# A nanobody against a three-helix bundle protein

The target is a three-helix bundle dimerization domain-containing protein from the Terrabacteria group.

Target sequence: MTAESTASNHVLMPSSDEIRRLEELPDRLAQRFPAISTWTITTIVHEVHHGFDGRPVREFVPLLVERVAARQLVSAVR

Starting nanobody, numbered sequentially along the chain: EVQLVESGGGVVQPGGSLRLSCAASGFTISRNIMYWYRQAAGIERELIASIERDGSAGYVKSVKGRFTISRDNSENTMYLQMNSLRAEDTGLYYCAKGSLVPLGSDPDDFELIWYWGQGTLVTVSS

In silico complex, binder last:
């Protein structure tokens, strides 16, 4: 499917469930990374989430955001 | 090619002010979240300020009320106005952006990579 214009114009906005799950991530990650400030954790979660803007399939975005953010935070603790 | 070039650092007395600049090329700053970090000797880089695509700003507690992040989209340049400088603000200041890239061959595996400038040195000394 190369219908670029149709796919790009039909990108769904984040659902209320997606937003709720993302709002819970910083506190959950802060428990795993107590040496890193909540400000930094929230910023990284937000940056990673921004990187998924425009993706048409949103169901796993919160899981992917958590995975990428945790990977980044592991590197920062070193 | 993404490039970030910081400038405006220097030597200033406590209580003084400096304005740092970050000239961006290879991308449009208004389409990205942009950040300022600083690094004191022997300490890891610290995130100190951010500016969102819509222009809203965030700050770490130690600089809130003293530092102001801003940008000029027509010049593709970001700024950090630093007032009421303290000795603890001494360090190398970097502007930065993140980018989410695919990790290996897995289309659902990503990593966050960071682009940095070379930094501009701020020294606050009496």
């Amino acid at each position: 499917m190369t219908a670029e214009s149709t796919a790009s114009n039909h990108v769904l906005m984040p659902s209320s469930d997606e937003i709720r799950r993302l709002e819970e991530l910083p506190d959950r990650l802060a428990q795993r990374f107590p040496a890193i400030s909540t400000w930094t954790i929230t910023t990284i979660v937000h940056e990673v989430h921004h990187g998924f803007d425009g993706r048409p399939v949103r169901e796993f975005v919160p899981l992917l955001v958590e995975r990428v953010a945790a990977r980044q935070l592991v590197s920062a603790v070193r | 090619e993404v490039q970030l070039v910081e400038s405006g650092g220097g030597v200033v007395q406590p209580g003084g002010s400096l304005r740092l600049s970050c000239a961006a090329s290879g991308f449009t700053i208004s389409r990205n979240i942009m950040y300022w970090y600083r690094q004191a000797a022997g300490i890891e880089r610290e995130l100190i300020a951010s500016i969102e695509r819509d222009g809203s700003a965030g700050y770490v507690k130690s600089v809130k009320g003293r530092f102001t992040i801003s940008r000029d989209n027509s010049e593709n340049t970001m700024y950090l106005q630093m007032n009421s400088l303290r000795a603890e603000d001494t360090g190398l200041y970097y502007c930065a952006k993140g980018s989410l890239v695919p990790l290996g061959s897995d289309p659902d595996d990503f990593e966050l990579i960071w682009y940095w400038g070379q930094g501009t040195l701020v020294t606050v000394s009496s």

Every structure and every gain or loss of binding described here is computed, not measured.

## The CDR3 loop and its neighbours

The first mutant pairs G58->S in the binder's CDR2 with W114->F in CDR3. G58 grazes target W39, and W114 grazes target E47 and Q72. Predicted affinity decreases, so the starting design remains the baseline, the best design so far. F114 meets target I44, but binder I33 leaves target H50 and binder L100 leaves target V68, suggesting a shifted fit.

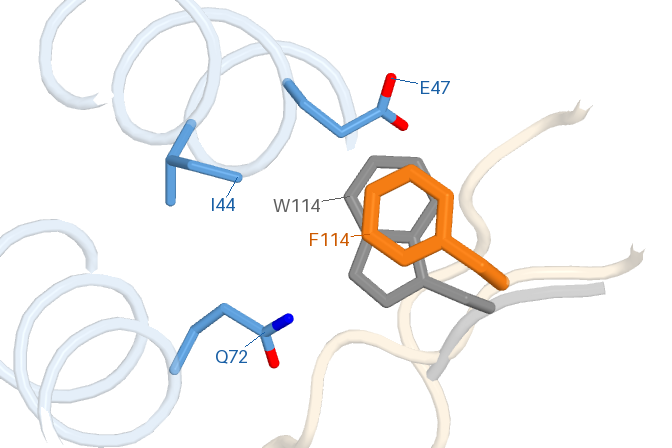
W114->F beside target I44, E47 and Q72, with the old side chain gray, the new one orange and the target's residues blue. In every panel, a dashed line is a polar contact in that particular model; the text follows the consensus of the predictions, so the two can differ.

D108->Y alters a CDR3 residue whose backbone hydrogen-bonds to target R67. The change is predicted to strengthen binding and joins the baseline. Y108 keeps that bond and lays its ring against target F60 and L64, probably burying nonpolar surface that aspartate cannot cover.

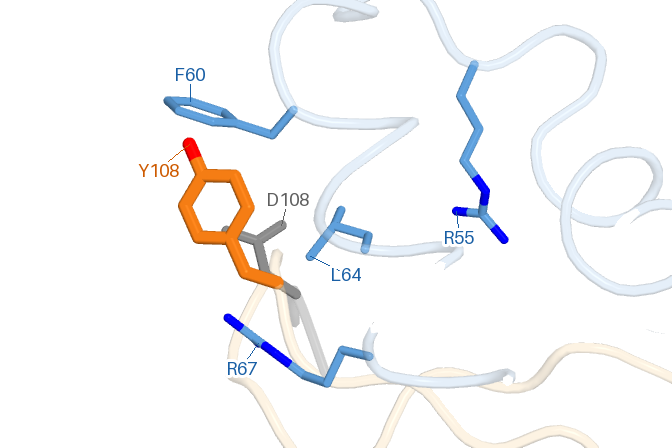
D108->Y with target R55, F60, L64 and R67.

L100->F enlarges a CDR3 side chain resting on target G51, F52 and V68. Predicted affinity falls, and leucine stays. The ring lies against target E47, V48, H50 and G51, perhaps too bulky to settle where leucine does.

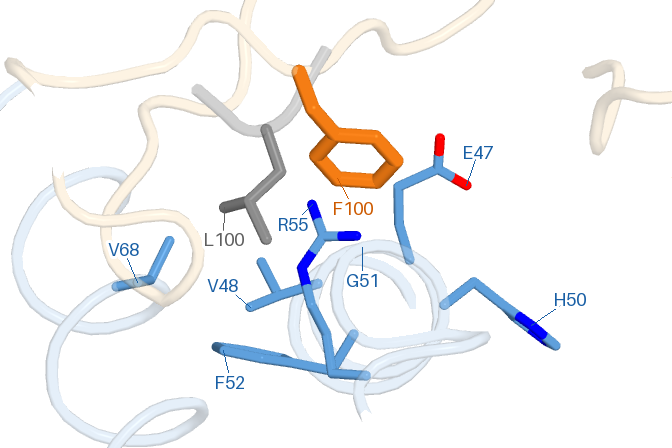
L100->F among target E47, V48, H50, G51 and F52.

Next, I33->D in CDR1 comes with F110->I in CDR3. I33 touches target H50, while F110 lies on target F52 and R55. Predicted affinity rises, and both changes are kept. D33 hydrogen-bonds to target H46, replacing binder E52 in that role, despite the like charge of target E47 nearby. I110 covers target G51 and F52, and binder Y108 now reaches target F52 and R55. Either change could explain the gain.

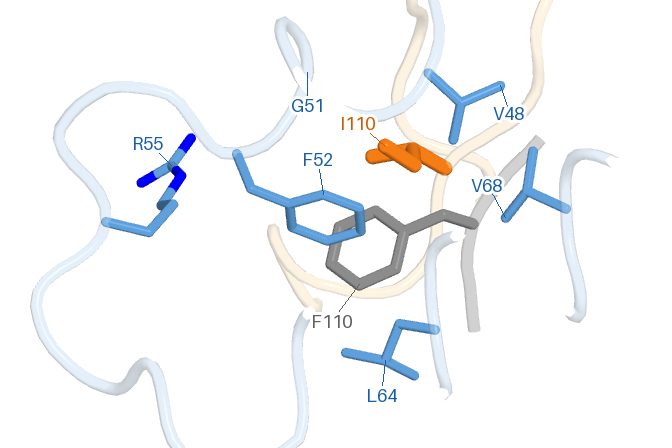
F110->I near target G51, F52 and R55.

## Around target E47, R71 and Q72

G98->H puts a ring on a CDR3 glycine that only brushes target E47. Predicted affinity falls steeply, and the change is dropped. No reliable bound arrangement emerges; there may be no room for a side chain here.

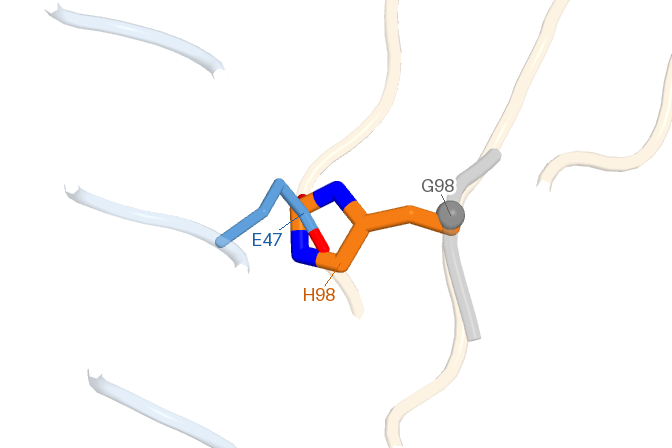
G98->H beside target E47, laid onto the earlier design's pose.

L112->R replaces a CDR3 leucine nestled against target E47, V48 and Q72. It is predicted to be very harmful, so leucine remains. The complex cannot be modelled with confidence, but a long, charged side chain plausibly suits this partly nonpolar site poorly.

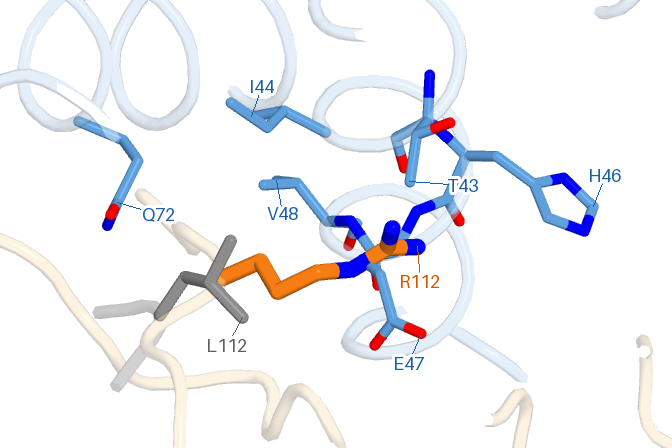
L112->R overlaid on the earlier design's pose, with target E47, V48 and Q72.

E52->S in CDR2 and G98->S alter residues that barely reach target H46 and E47, respectively. The pair is predicted to weaken binding greatly and is discarded. Its placement is uncertain. A need for glycine at 98 would fit both substitutions there, though E52->S may contribute.

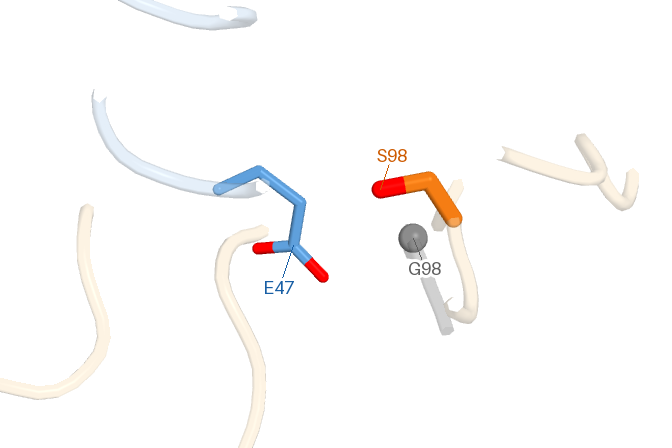
G98->S next to target E47.

Y108->S and W114->L remove aromatic rings from CDR3. Y108 now spans target F52, R55, V57 and L64 and hydrogen-bonds to the V57 backbone, while W114 hydrogen-bonds to target Q72. Predicted affinity decreases sharply, and the baseline stands. No dependable structure results, but neither replacement seems large enough to do the old residue's job.

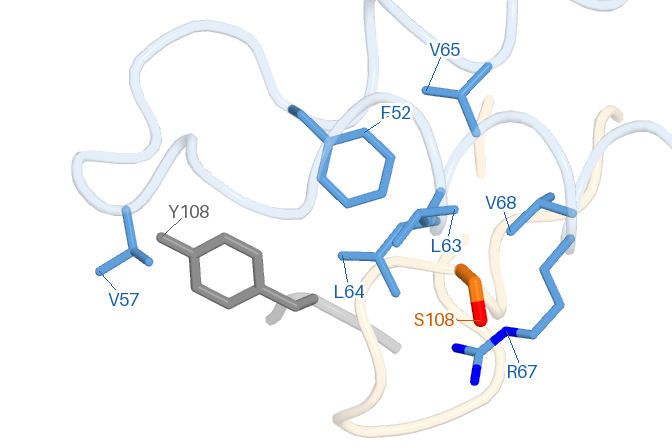
Y108->S placed on the earlier design's pose, with target F52, V57 and L64.

G58->F accompanies E111->F in CDR3. G58 skims target W39, and E111 forms a salt bridge with target R71. A large fall in predicted affinity rules the pair out. F58 presses against target W39, but F111 hardly reaches target R71 and Q72, and binder W114 loses its hydrogen bond. The lost polar contacts may outweigh the new packing, even though binder D109 picks up a bridge to target R71.

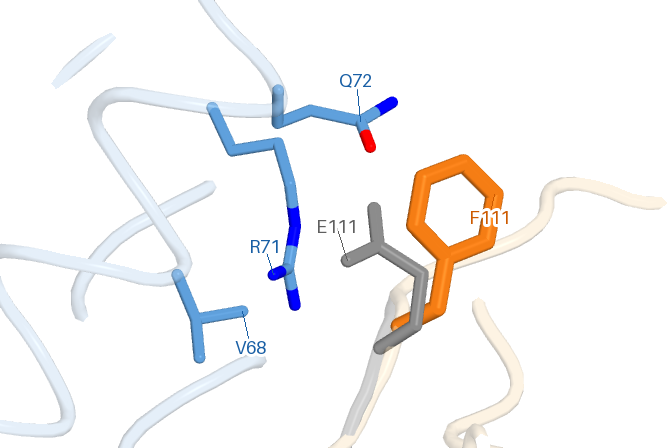
E111->F with target V68, R71 and Q72.

## The stretch from target H46 to R55

P107->D and I110->V both lie in CDR3, where P107 leans on target R55 and I110 on target G51 and F52. Together they are predicted to be very harmful, and neither is kept. D107 makes a backbone hydrogen bond to target R55 but no salt bridge, and V110 falls short of target G51. Losing proline's rigidity, isoleucine's reach or both could be responsible.

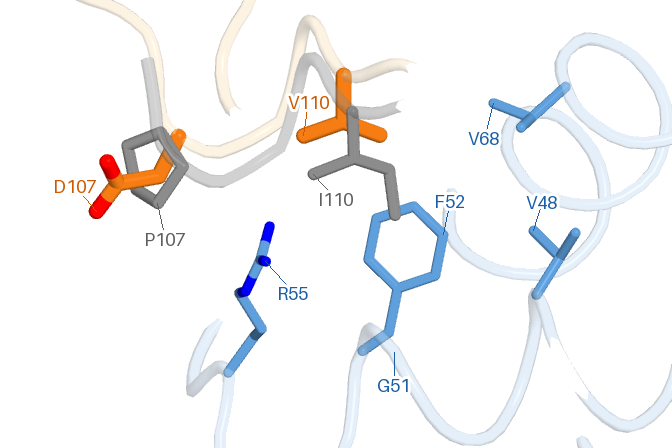
I110->V and P107->D with target G51, F52 and R55.

L100->I moves the branch point of a side chain that now touches target V48 and G51. Predicted affinity increases, making this the new baseline. I100 retains only target G51, while binder L112 gains target I44 and binder L47 loses target T43. The contacts offer no clear explanation; branching nearer the backbone may steady the loop.

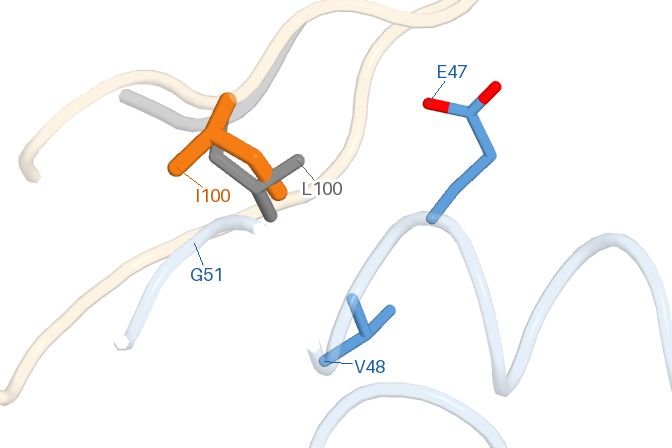
L100->I beside target E47, V48 and G51.

In CDR2, E52->Q and G58->R change residues at the fringe of target H46 and W39, respectively. The pair is predicted to be harmless but no real help, so the baseline is unchanged. Q52 still only grazes target H46, and R58 lies against target W39. Position 58 apparently has room for a long side chain.

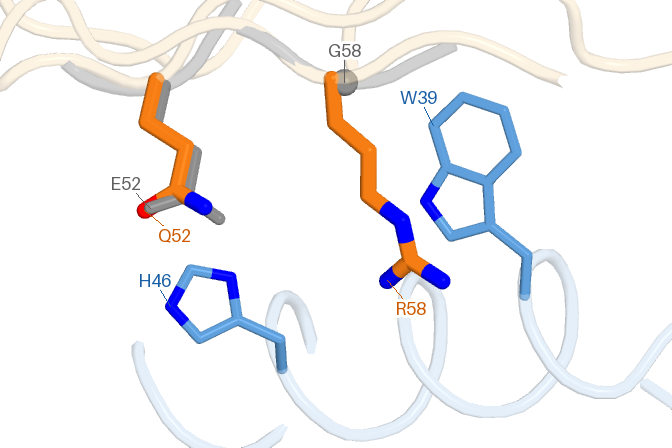
G58->R and E52->Q with target W39 and H46.

R53->Y swaps out the CDR2 arginine that rests on target H50. Predicted affinity falls a long way, and arginine is retained. Y53 finds no lasting contact with the target, perhaps because a rigid ring cannot follow arginine's flexible path to the histidine.

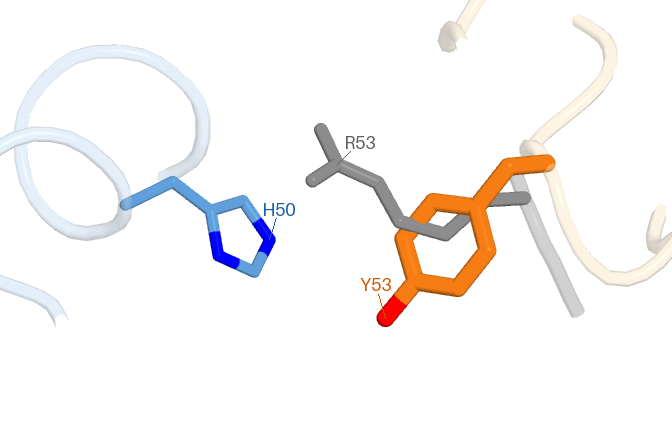
R53->Y near target H50.

I110->N makes the binder's contact with target G51 and F52 polar. This is predicted to weaken binding severely and is set aside. N110 keeps target F52 and hydrogen-bonds to target R55, but leaves G51, and binder P107 and Y108 both stop packing against that arginine. Y108 also loses target F52. Isoleucine seems to support its neighbours' packing as well as its own.

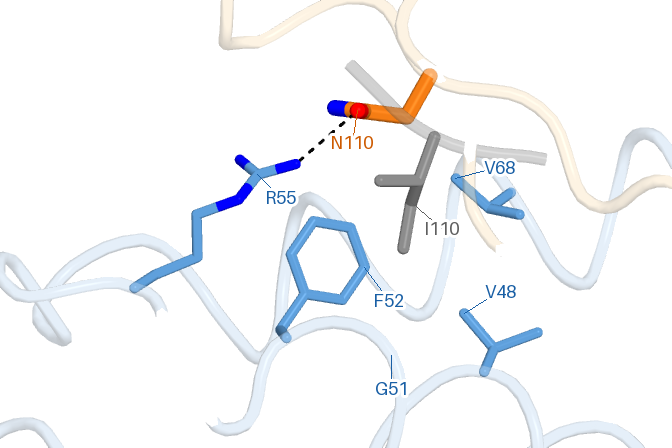
I110->N among target G51, F52 and R55.

## Along the target helix from W39 to G51

W114->N shrinks a residue that now lies on target E47 and hydrogen-bonds to target Q72. The decrease in predicted affinity is large, so tryptophan stays. There is no trustworthy structure to inspect, but every mutant lacking W114 fares worse, suggesting that its broad ring and hydrogen-bond donor work together.

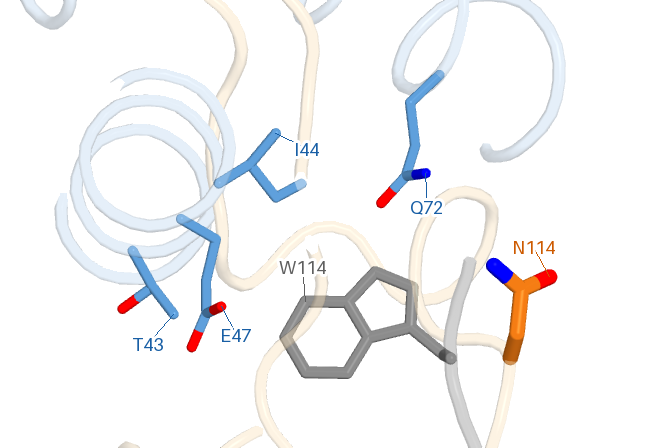
W114->N superimposed on the earlier design's pose, with target I44, E47 and Q72.

Y35->R in CDR1 is combined with Y108->L. Y35 touches target T43 and E47 and hydrogen-bonds to the latter; Y108 covers target F52, R55, V57 and L64. Predicted affinity falls heavily, and both tyrosines remain. R35 forms a salt bridge with target E47 and bonds to the T43 backbone, while L108 holds only target L64. The new charge pair probably cannot repay the lost aromatic packing.

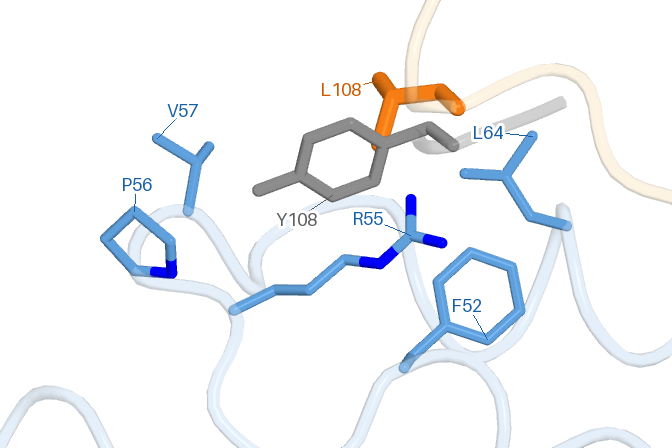
Y108->L with target F52, R55, V57 and L64.

Y35->I alone replaces the same contact with target T43 and E47. It is predicted to be highly harmful and is not adopted. I35 scarcely reaches target T43 and loses E47, so tyrosine's length and hydroxyl both likely matter.

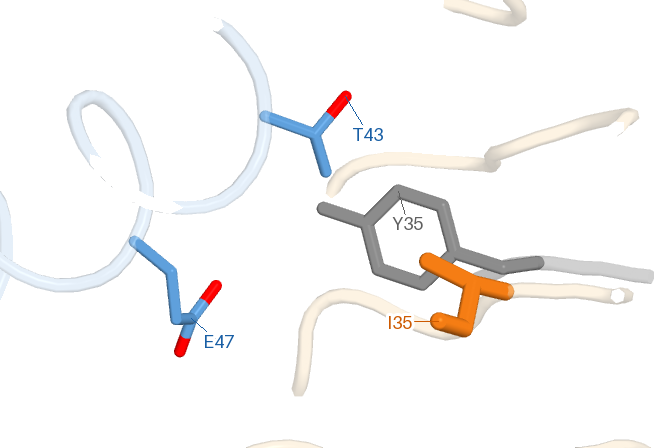
Y35->I beside target T43 and E47.

S50->F in CDR2 comes with the reversal I100->L. S50 brushes target W39, and I100 sits on target G51. Predicted affinity decreases greatly, leaving the baseline in place. F50 meets target W39 and T43, and L100 meets target E47, V48 and G51, but binder Y35, P107 and L112 each lose packing. The new ring may disturb the fit, although the reversal also undoes an earlier gain.

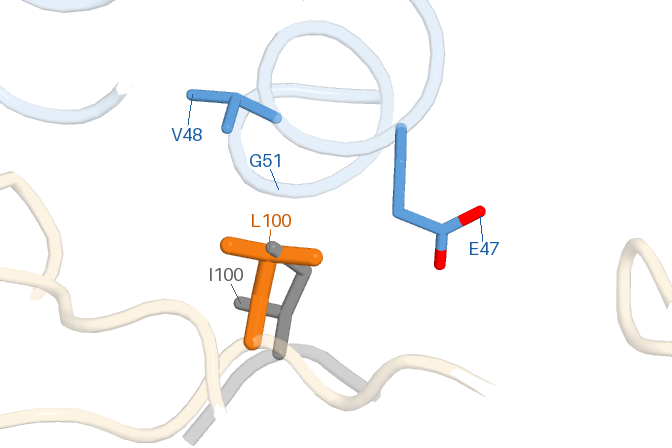
I100->L with target E47, V48 and G51.

G58->F and I100->H place rings where glycine skims target W39 and isoleucine touches target G51. The mutant is predicted to weaken binding substantially and is rejected. F58 rests on target W39, and H100 touches target E47 and G51, bonding to the E47 backbone. Meanwhile binder L112 loses target I44 and binder W114 loses its bond to target Q72. That bond disappears in both F58 mutants, so histidine may not be solely responsible.

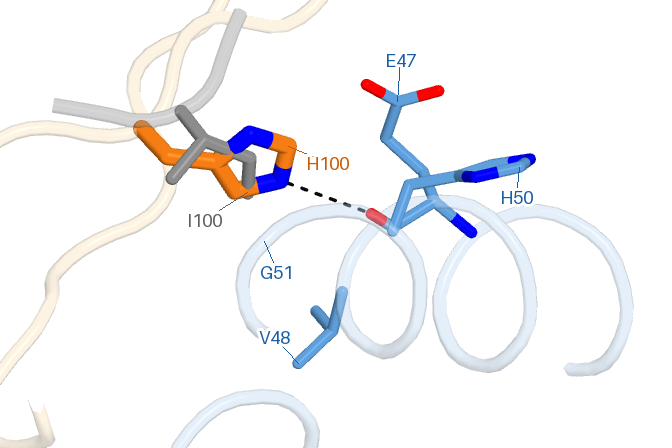
I100->H among target E47, V48, H50 and G51.

## The whole interface

The best design carries I33->D, L100->I, D108->Y and F110->I. Its predicted affinity is far above that of the start, and its interface is modelled with confidence.

Final sequence: EVQLVESGGGVVQPGGSLRLSCAASGFTISRNDMYWYRQAAGIERELIASIERDGSAGYVKSVKGRFTISRDNSENTMYLQMNSLRAEDTGLYYCAKGSIVPLGSDPYDIELIWYWGQGTLVTVSS

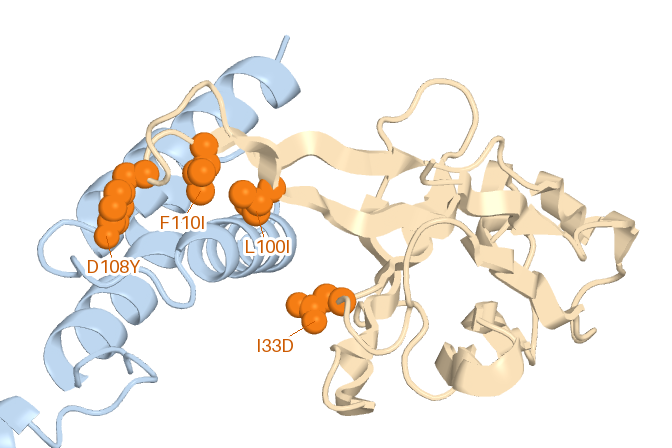
The final complex, with the target pale blue, the binder pale orange and side chains that differ from the start as orange spheres.

The predictions favor a closely fitted, largely nonpolar CDR3. They prefer tyrosine at 108 against target F52, R55, V57 and L64, isoleucines at 100 and 110 around target G51, leucine at 112 by target I44 and V48, and tryptophan at 114 by target E47 and Q72. Outside that loop, they favor binder Y35 on target E47 and binder R53 on target H50. Framework L47 and V60 cover target W39 but are untested.

Support for binder D33, P107 and E111 comes only from paired changes, so it is less certain. The predictions argue against replacing glycine at 98, putting rings at 100, placing polar side chains at 110 or 112, and shrinking the interface aromatics. Extra packing on target W39 brings no predicted gain in any mutant tried, and a new hydrogen bond or salt bridge seldom makes up for disturbed packing.